Student: How does an antibody grip a surface where bulky tryptophans lie among acidic side chains and an arginine? That is the problem posed by this largely helical site on an archaeal GyrI-like domain-containing protein.

The target sequence: MGSAVESVTCCEEMHKAFDAKANGDVQVGELPAITRVTGRVAWYVYQGPYQDISSEGWDVFWRKFATANLKMEGAPGDVYVCGPGCHKEDRQEKMLTILWAPVV

The starting antibody Fv: VH: EVQLVESGGGLVQPGGSLRLSCAASGFDLNNYAIHWVRQAPGKGLEWVAAILVSRGTTYYADSVKGRFTISADTSKNTAYLQMNSLRAEDTAVYYCSRPWHGYRDAVWGQGTLVTVSS VL: DIQMTQSPSSLSASVGDRVTITCRASQDDEPLVAWYQQKPGKAPKLLIYSINNLQSGVPSRFSGSRSGTDFTLTISSLQPEDFATYYCQQKEDGRLTFGQGTKVEIK

This is the structural model for those sequences.
Amino acid sequence: MGSAVESVTCCEEMHKAFDAKANGDVQVGELPAITRVTGRVAWYVYQGPYQDISSEGWDVFWRKFATANLKMEGAPGDVYVCGPGCHKEDRQEKMLTILWAPVV
Amino acid sequence: EVQLVESGGGLVQPGGSLRLSCAASGFDLNNYAIHWVRQAPGKGLEWVAAILVSRGTTYYADSVKGRFTISADTSKNTAYLQMNSLRAEDTAVYYCSRPWHGYRDAVWGQGTLVTVSS
Amino acid sequence: DIQMTQSPSSLSASVGDRVTITCRASQDDEPLVAWYQQKPGKAPKLLIYSINNLQSGVPSRFSGSRSGTDFTLTISSLQPEDFATYYCQQKEDGRLTFGQGTKVEIK
Repeated sequence: MGSAVESVTCCEEMHKAFDAKANGDVQVGELPAITRVTGRVAWYVYQGPYQDISSEGWDVFWRKFATANLKMEGAPGDVYVCGPGCHKEDRQEKMLTILWAPVV
Repeated sequence: EVQLVESGGGLVQPGGSLRLSCAASGFDLNNYAIHWVRQAPGKGLEWVAAILVSRGTTYYADSVKGRFTISADTSKNTAYLQMNSLRAEDTAVYYCSRPWHGYRDAVWGQGTLVTVSS
Repeated sequence: DIQMTQSPSSLSASVGDRVTITCRASQDDEPLVAWYQQKPGKAPKLLIYSINNLQSGVPSRFSGSRSGTDFTLTISSLQPEDFATYYCQQKEDGRLTFGQGTKVEIK
């Protein structure tokens, strides 16, 4: 089971790494080593508040996952790569969470 | 460890009112949507209402709109269903639930029986 | 306002049988469909989420699939503990919709 990891001190690096993919398409492949998720996964960069993660993150991920005919091979997880402590202002819209599932 | 417990069910006359409670433990209601789902004796599951707790956004089935009000008190980690103008067809076991989301399991309470009868 | 039409309403089967239960969504807006099992006096238990993802701890004889607006729960080899009522559920826009249920009974 993937663990939730909040990266407080490197939000600037996380935005550089992930902003271009935020709220876009599901990726398939390996996640960056900083996430500590290994193996082949489908993954999705959700940018936004945690309150909307179900409807604007996970539901979107699962719809795209199904449309791509992907087959889950193990337990999914999320990685909190940029959380609320990383922004001086309360910018919940800028938080970054990676949603992922292992695939065949 | 993650648990929902309903209370407040009972016998009530048509036209009466009743307030159900849904106490959560092991998680913070403020981070989730909470739903009420009912099941009349021998019948299927019927969705009743939902609250997205952090935003206070509420949703209602057409069959209860205007009569029922869902709410939450985050300081008590408890959701509520205020049921007014009760009818015989509202007789059911009422469950509160945190439905599946992402990859996390659904959480259901044990249910509380509401009987609307003269 | 998606409706989920579930069929059959009941079926009789023997241990070892393959069982198929279907839900049809009234609209083709790619609903996220889950399947629940309910035994008398108990709350529903999640089996399948997001069309075909097996919930942790659920036996691999359960599977879900989709064809267009038809969603199917399959039990590949029915076991004694599987005699129960099954419900499909979709979620959209803060709402849930359940199918009418399918009671699986001992033949």

Tutor: It has to cover nonpolar surface while accommodating the charges nearby. All the complexes here are modeled, and the binding outcomes are predictions rather than measurements. H: and L: mark the antibody's heavy and light chains, each numbered sequentially, and residues without a prefix belong to the target.

Student: What happens with H:G102S, in CDR-H3?

Tutor: Computed binding drops steeply. The backbone of H:Gly102 hydrogen-bonds to Trp62. Serine keeps that bond and adds packing on Trp58, while H:His101 gains contact with Ser54, so the contacts don't explain the loss. Perhaps the loop needs a backbone shape that glycine adopts more easily.

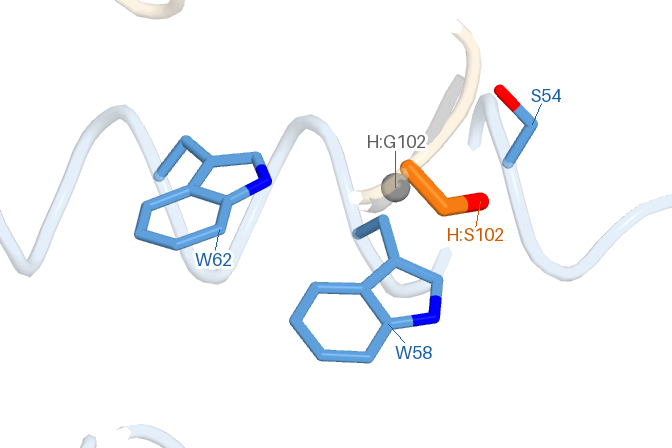
H:G102S beside Ser54, Trp58 and Trp62, with the old side chain gray, the new one orange and target residues blue. Each close-up shows one of several predicted models, with close polar atoms joined by dashes; the discussion ignores those that don't recur across predictions.

Student: And L:L32S, in CDR-L1?

Tutor: That is a predicted loss. L:Leu32 rests against Asp59, Trp62 and Arg63 on a target helix. The small, polar serine makes no lasting contact, and probably leaves that patch uncovered.

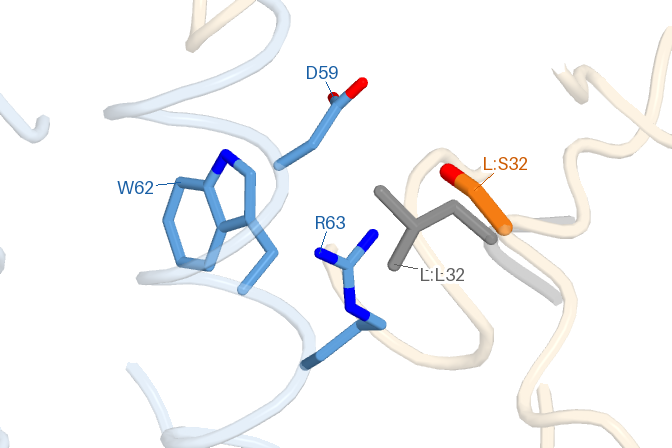
L:L32S near Asp59, Trp62 and Arg63.

Student: What about H:Y103R, in CDR-H3?

Tutor: Computed binding goes down. The tyrosine lies against Trp58, Pro76, Gly77 and Asp78, and hydrogen-bonds to that aspartate. Arginine still touches Trp58, Pro76 and Gly77 and forms a salt bridge with Asp78, but L:Asn53 loses its packing on Trp62. A charge pair apparently cannot replace the ring's fit.

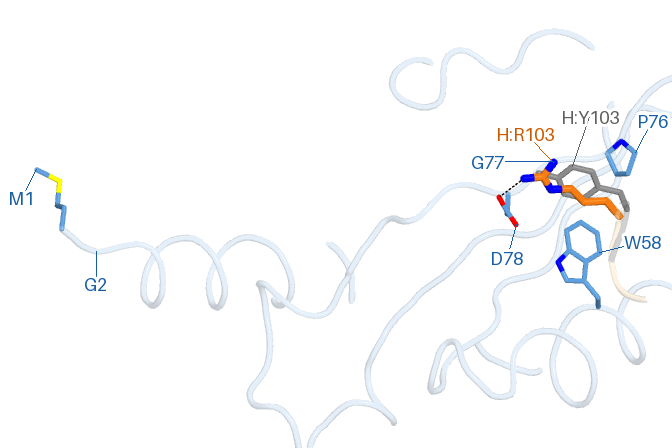
H:Y103R among Trp58, Pro76, Gly77 and Asp78.

Student: How does L:L32W fare?

Tutor: It brings a large predicted loss, so the starting design remains the running best. Tryptophan keeps leucine's packing on Asp59 and Arg63 and adds a hydrogen bond to the Asp59 backbone, but gives up Trp62. The indole may be too bulky to settle where leucine does.

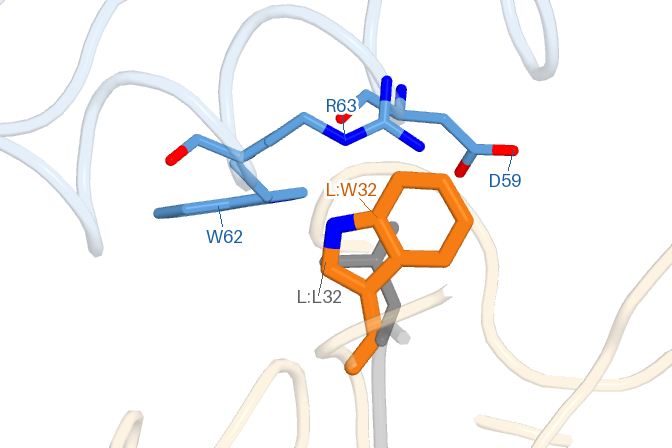
L:L32W with Asp59, Trp62 and Arg63.

Student: What does H:L52R do in CDR-H2?

Tutor: Computed binding goes up, and this design becomes the running best. The leucine has no stable contact with the target, whereas arginine forms a salt bridge with Asp52 and a hydrogen bond to Ser55. H:His101 also comes against Ser54. A long, positive side chain seems well suited to this acidic, polar patch.

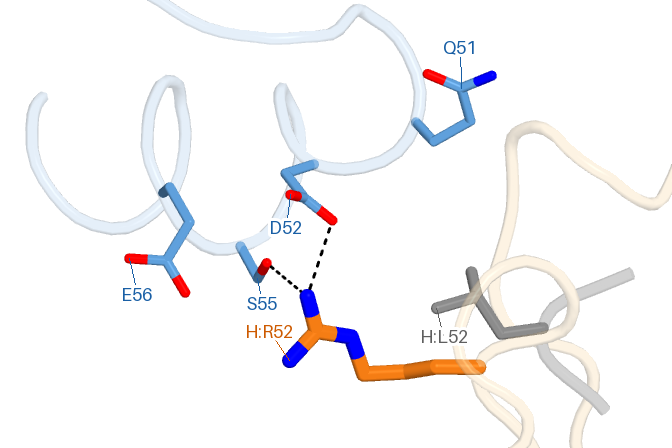
H:L52R near Gln51, Asp52, Ser55 and Glu56.

Student: Suppose H:G102S and H:Y103R are added to that together.

Tutor: The predicted loss is large. The running best has the glycine's bond to Trp62 and the tyrosine's packing, but this design cannot be placed reliably on the target, so its contacts are unknown. Each change is also unfavorable alone in the starting design.

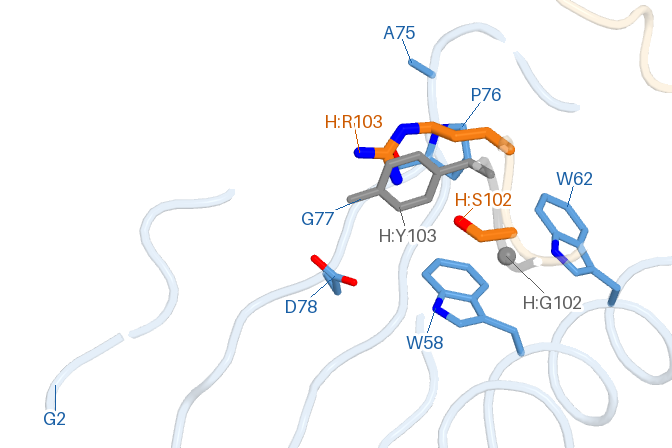
H:G102S and H:Y103R with Trp58, Trp62, Pro76 and Asp78.

Student: How about H:H101Y in CDR-H3 with L:N52Q in CDR-L2?

Tutor: The pair gives a predicted gain, and both join the running best. H:His101 touches Ile53 and Ser54, hydrogen-bonding to the latter; tyrosine instead lies against Ser54 and Trp58. L:Gln52 grazes Leu70 and Lys71, where asparagine has no persistent contact. The starting design's salt bridge from H:Arg104 to Asp78 also returns. Aromatic packing on Trp58 may help, but neither change can be credited separately.

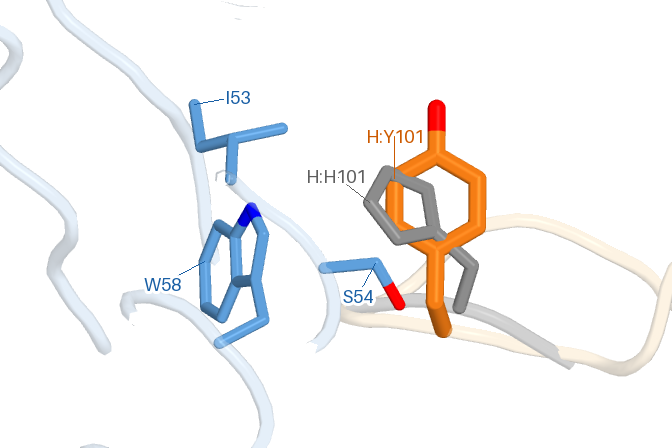
H:H101Y beside Ile53, Ser54 and Trp58.

Student: What comes of L:E30Y, in CDR-L1?

Tutor: Computed binding is about level, and the glutamate stays. In the running best it forms a salt bridge with Arg63, while tyrosine finds no steady partner. That bridge may be worth little overall, since pairing charges costs them some of their contact with water.

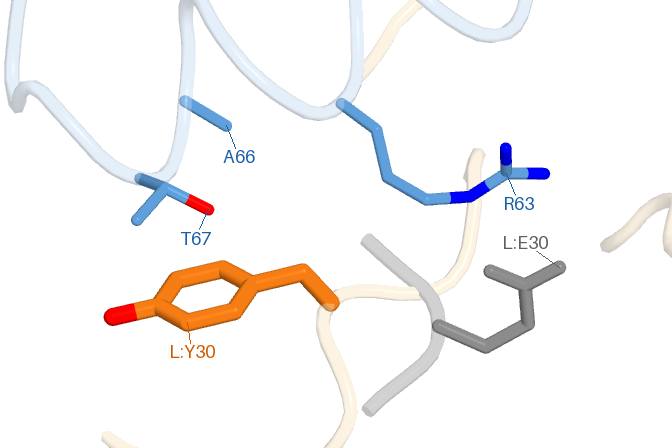
L:E30Y near Arg63, Ala66 and Thr67.

Student: And L:I51F, in CDR-L2?

Tutor: Computed binding rises, so phenylalanine is carried forward. Both side chains only brush Ala66, and elsewhere H:Asn31 gains a hydrogen bond to Gln51. The local contact doesn't explain the gain; the ring may act indirectly, by influencing how the loops sit.

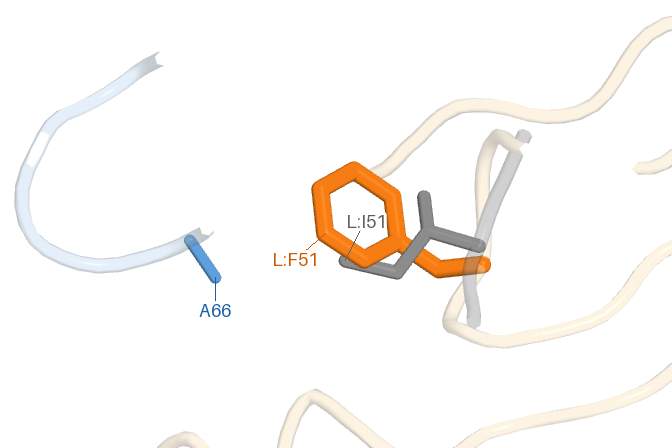
L:I51F beside Ala66.

Student: What is the result of H:Y103Q?

Tutor: A predicted loss. Glutamine retains the packing on Pro76 but gives up tyrosine's contacts with Trp58, Gly77 and Asp78, and the bond from H:Asn31 to Gln51 disappears. H:Arg52 gains a salt bridge with Glu56, and L:Arg66 a hydrogen bond to the Ala66 backbone, but these apparently don't make up for the missing ring.

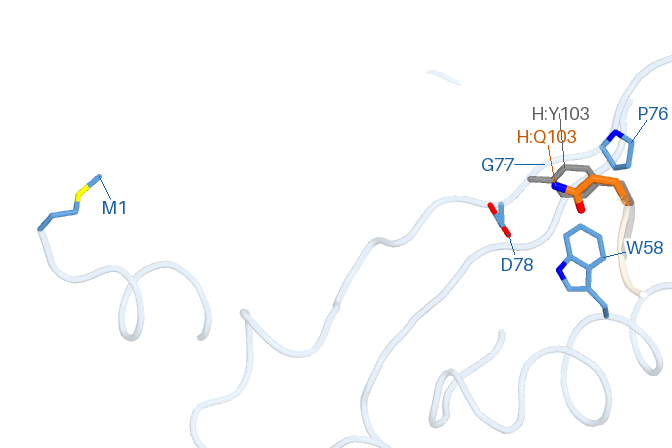
H:Y103Q among Trp58, Pro76, Gly77 and Asp78.

Student: Where does H:R104K, in CDR-H3, leave things?

Tutor: Computed binding is essentially unchanged, and the running best keeps arginine. Lysine has no regular contact with the target, so the salt bridge to Asp78 is gone. That suggests this bridge is dispensable, at least while the position stays positive.

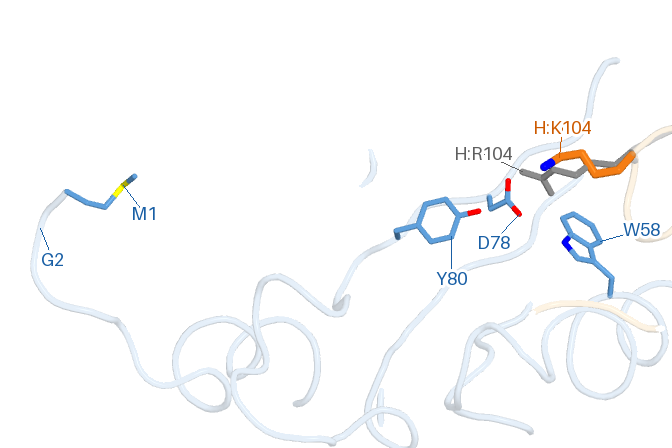
H:R104K near Trp58, Asp78 and Tyr80.

Student: What about H:G102Y?

Tutor: Computed binding falls sharply. Tyrosine reaches Trp58, but the backbone bond to Trp62 is lost. So are the contacts of H:Tyr101 with Trp58, H:Arg104 with Asp78 and H:Asn31 with Gln51. Since even serine is costly here, the loop probably needs glycine's small size or backbone freedom.

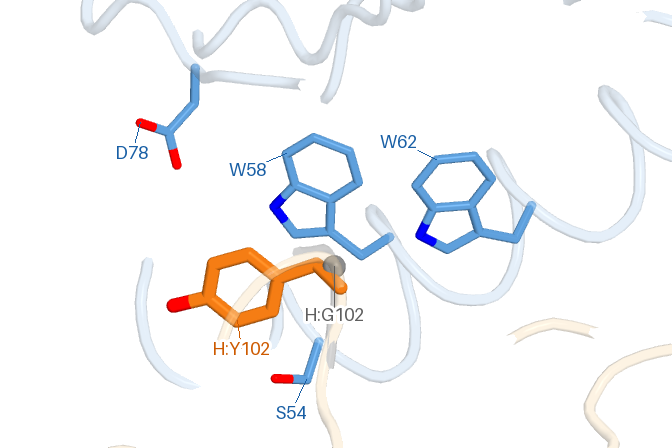
H:G102Y with Ser54, Trp58, Trp62 and Asp78.

Student: How does L:F51M turn out?

Tutor: It lowers computed binding. Methionine grazes Ala66 just as phenylalanine does, but L:Glu30 loses its salt bridge with Arg63, and L:Pro31 no longer rests on Arg63 and Ala66. This suggests that phenylalanine helps position the neighboring CDR-L1.

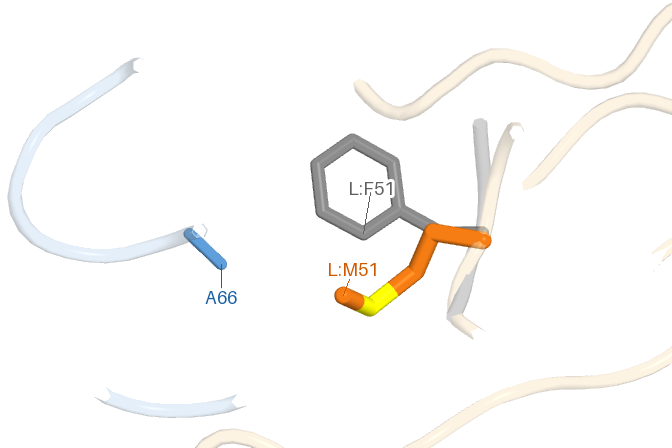
L:F51M beside Ala66.

Student: And H:Y103R combined with L:S50R, in CDR-L2?

Tutor: Together they give a heavy predicted loss. In the running best, L:Ser50 lies against Trp62 and H:Tyr103 reaches from Trp58 to Asp78. No trustworthy arrangement emerges for the design with both arginines, so there are no new contacts to compare, and the share due to L:S50R is uncertain.

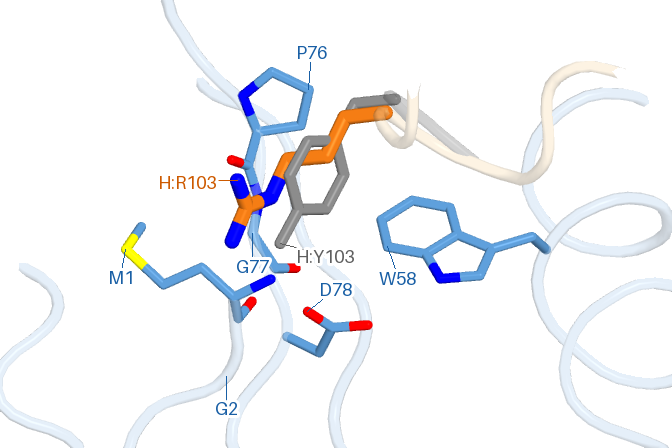
H:Y103R, with the variant overlaid on the earlier design's pose, near Trp58, Pro76, Gly77 and Asp78.

Student: What does L:L32Y do?

Tutor: Computed binding goes down, and leucine stays. In the running best it lies against Asp59 and Arg63. Tyrosine keeps the packing on Asp59 and hydrogen-bonds to its backbone, but trades the packing on Arg63 for a hydrogen bond. Taken with serine and tryptophan, this suggests that a medium-sized nonpolar shape matters more here than added polar bonds.

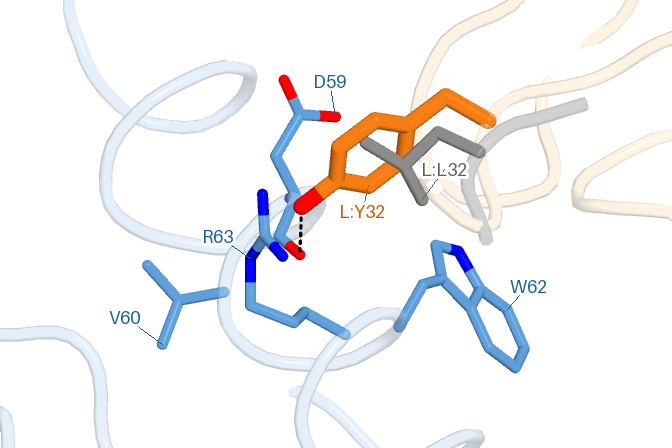
L:L32Y near Asp59, Val60, Trp62 and Arg63.

Student: Which design is best overall?

Tutor: The one carrying H:L52R, H:H101Y, L:I51F and L:N52Q. Its computed binding is far above that of the start, and its interface is modeled with confidence.

Its sequence: VH: EVQLVESGGGLVQPGGSLRLSCAASGFDLNNYAIHWVRQAPGKGLEWVAAIRVSRGTTYYADSVKGRFTISADTSKNTAYLQMNSLRAEDTAVYYCSRPWYGYRDAVWGQGTLVTVSS VL: DIQMTQSPSSLSASVGDRVTITCRASQDDEPLVAWYQQKPGKAPKLLIYSFQNLQSGVPSRFSGSRSGTDFTLTISSLQPEDFATYYCQQKEDGRLTFGQGTKVEIK

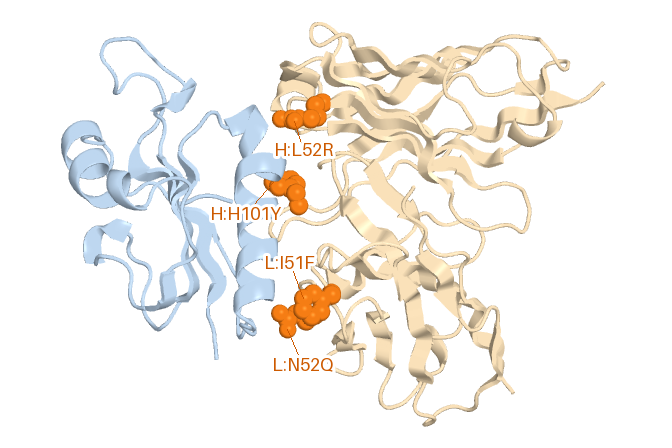
The whole final complex, with the target pale blue, the binder pale orange and the side chains that differ from the start as orange spheres.

Student: So what does this target want from a binder?

Tutor: The predictions favor a glycine flanked by aromatic rings in CDR-H3: H:Tyr101 against Ser54 and Trp58, H:Gly102 bonding through its backbone to Trp62, and H:Tyr103 spanning Trp58, Pro76, Gly77 and Asp78. They also favor positive charge near Asp52, where H:Arg52 joins H:Arg55.

On the light chain, they favor the moderate, nonpolar L:Leu32 against the helix and an aromatic L:Phe51, probably as a support. L:Tyr49, L:Ser50 and L:Asn53 cover Trp62, and L:Lys91 pairs with Asp59, though none of these is changed alone. L:Gln52 hydrogen-bonds to the Leu70 backbone in the final model, but its value cannot be separated from that of H:Tyr101.

The predictions argue against adding a side chain at H:Gly102, replacing the ring of H:Tyr103 with a flexible polar chain, or making L:Leu32 much smaller or bulkier. They are more tolerant at L:Glu30 and H:Arg104, whose salt bridges can go with little computed effect.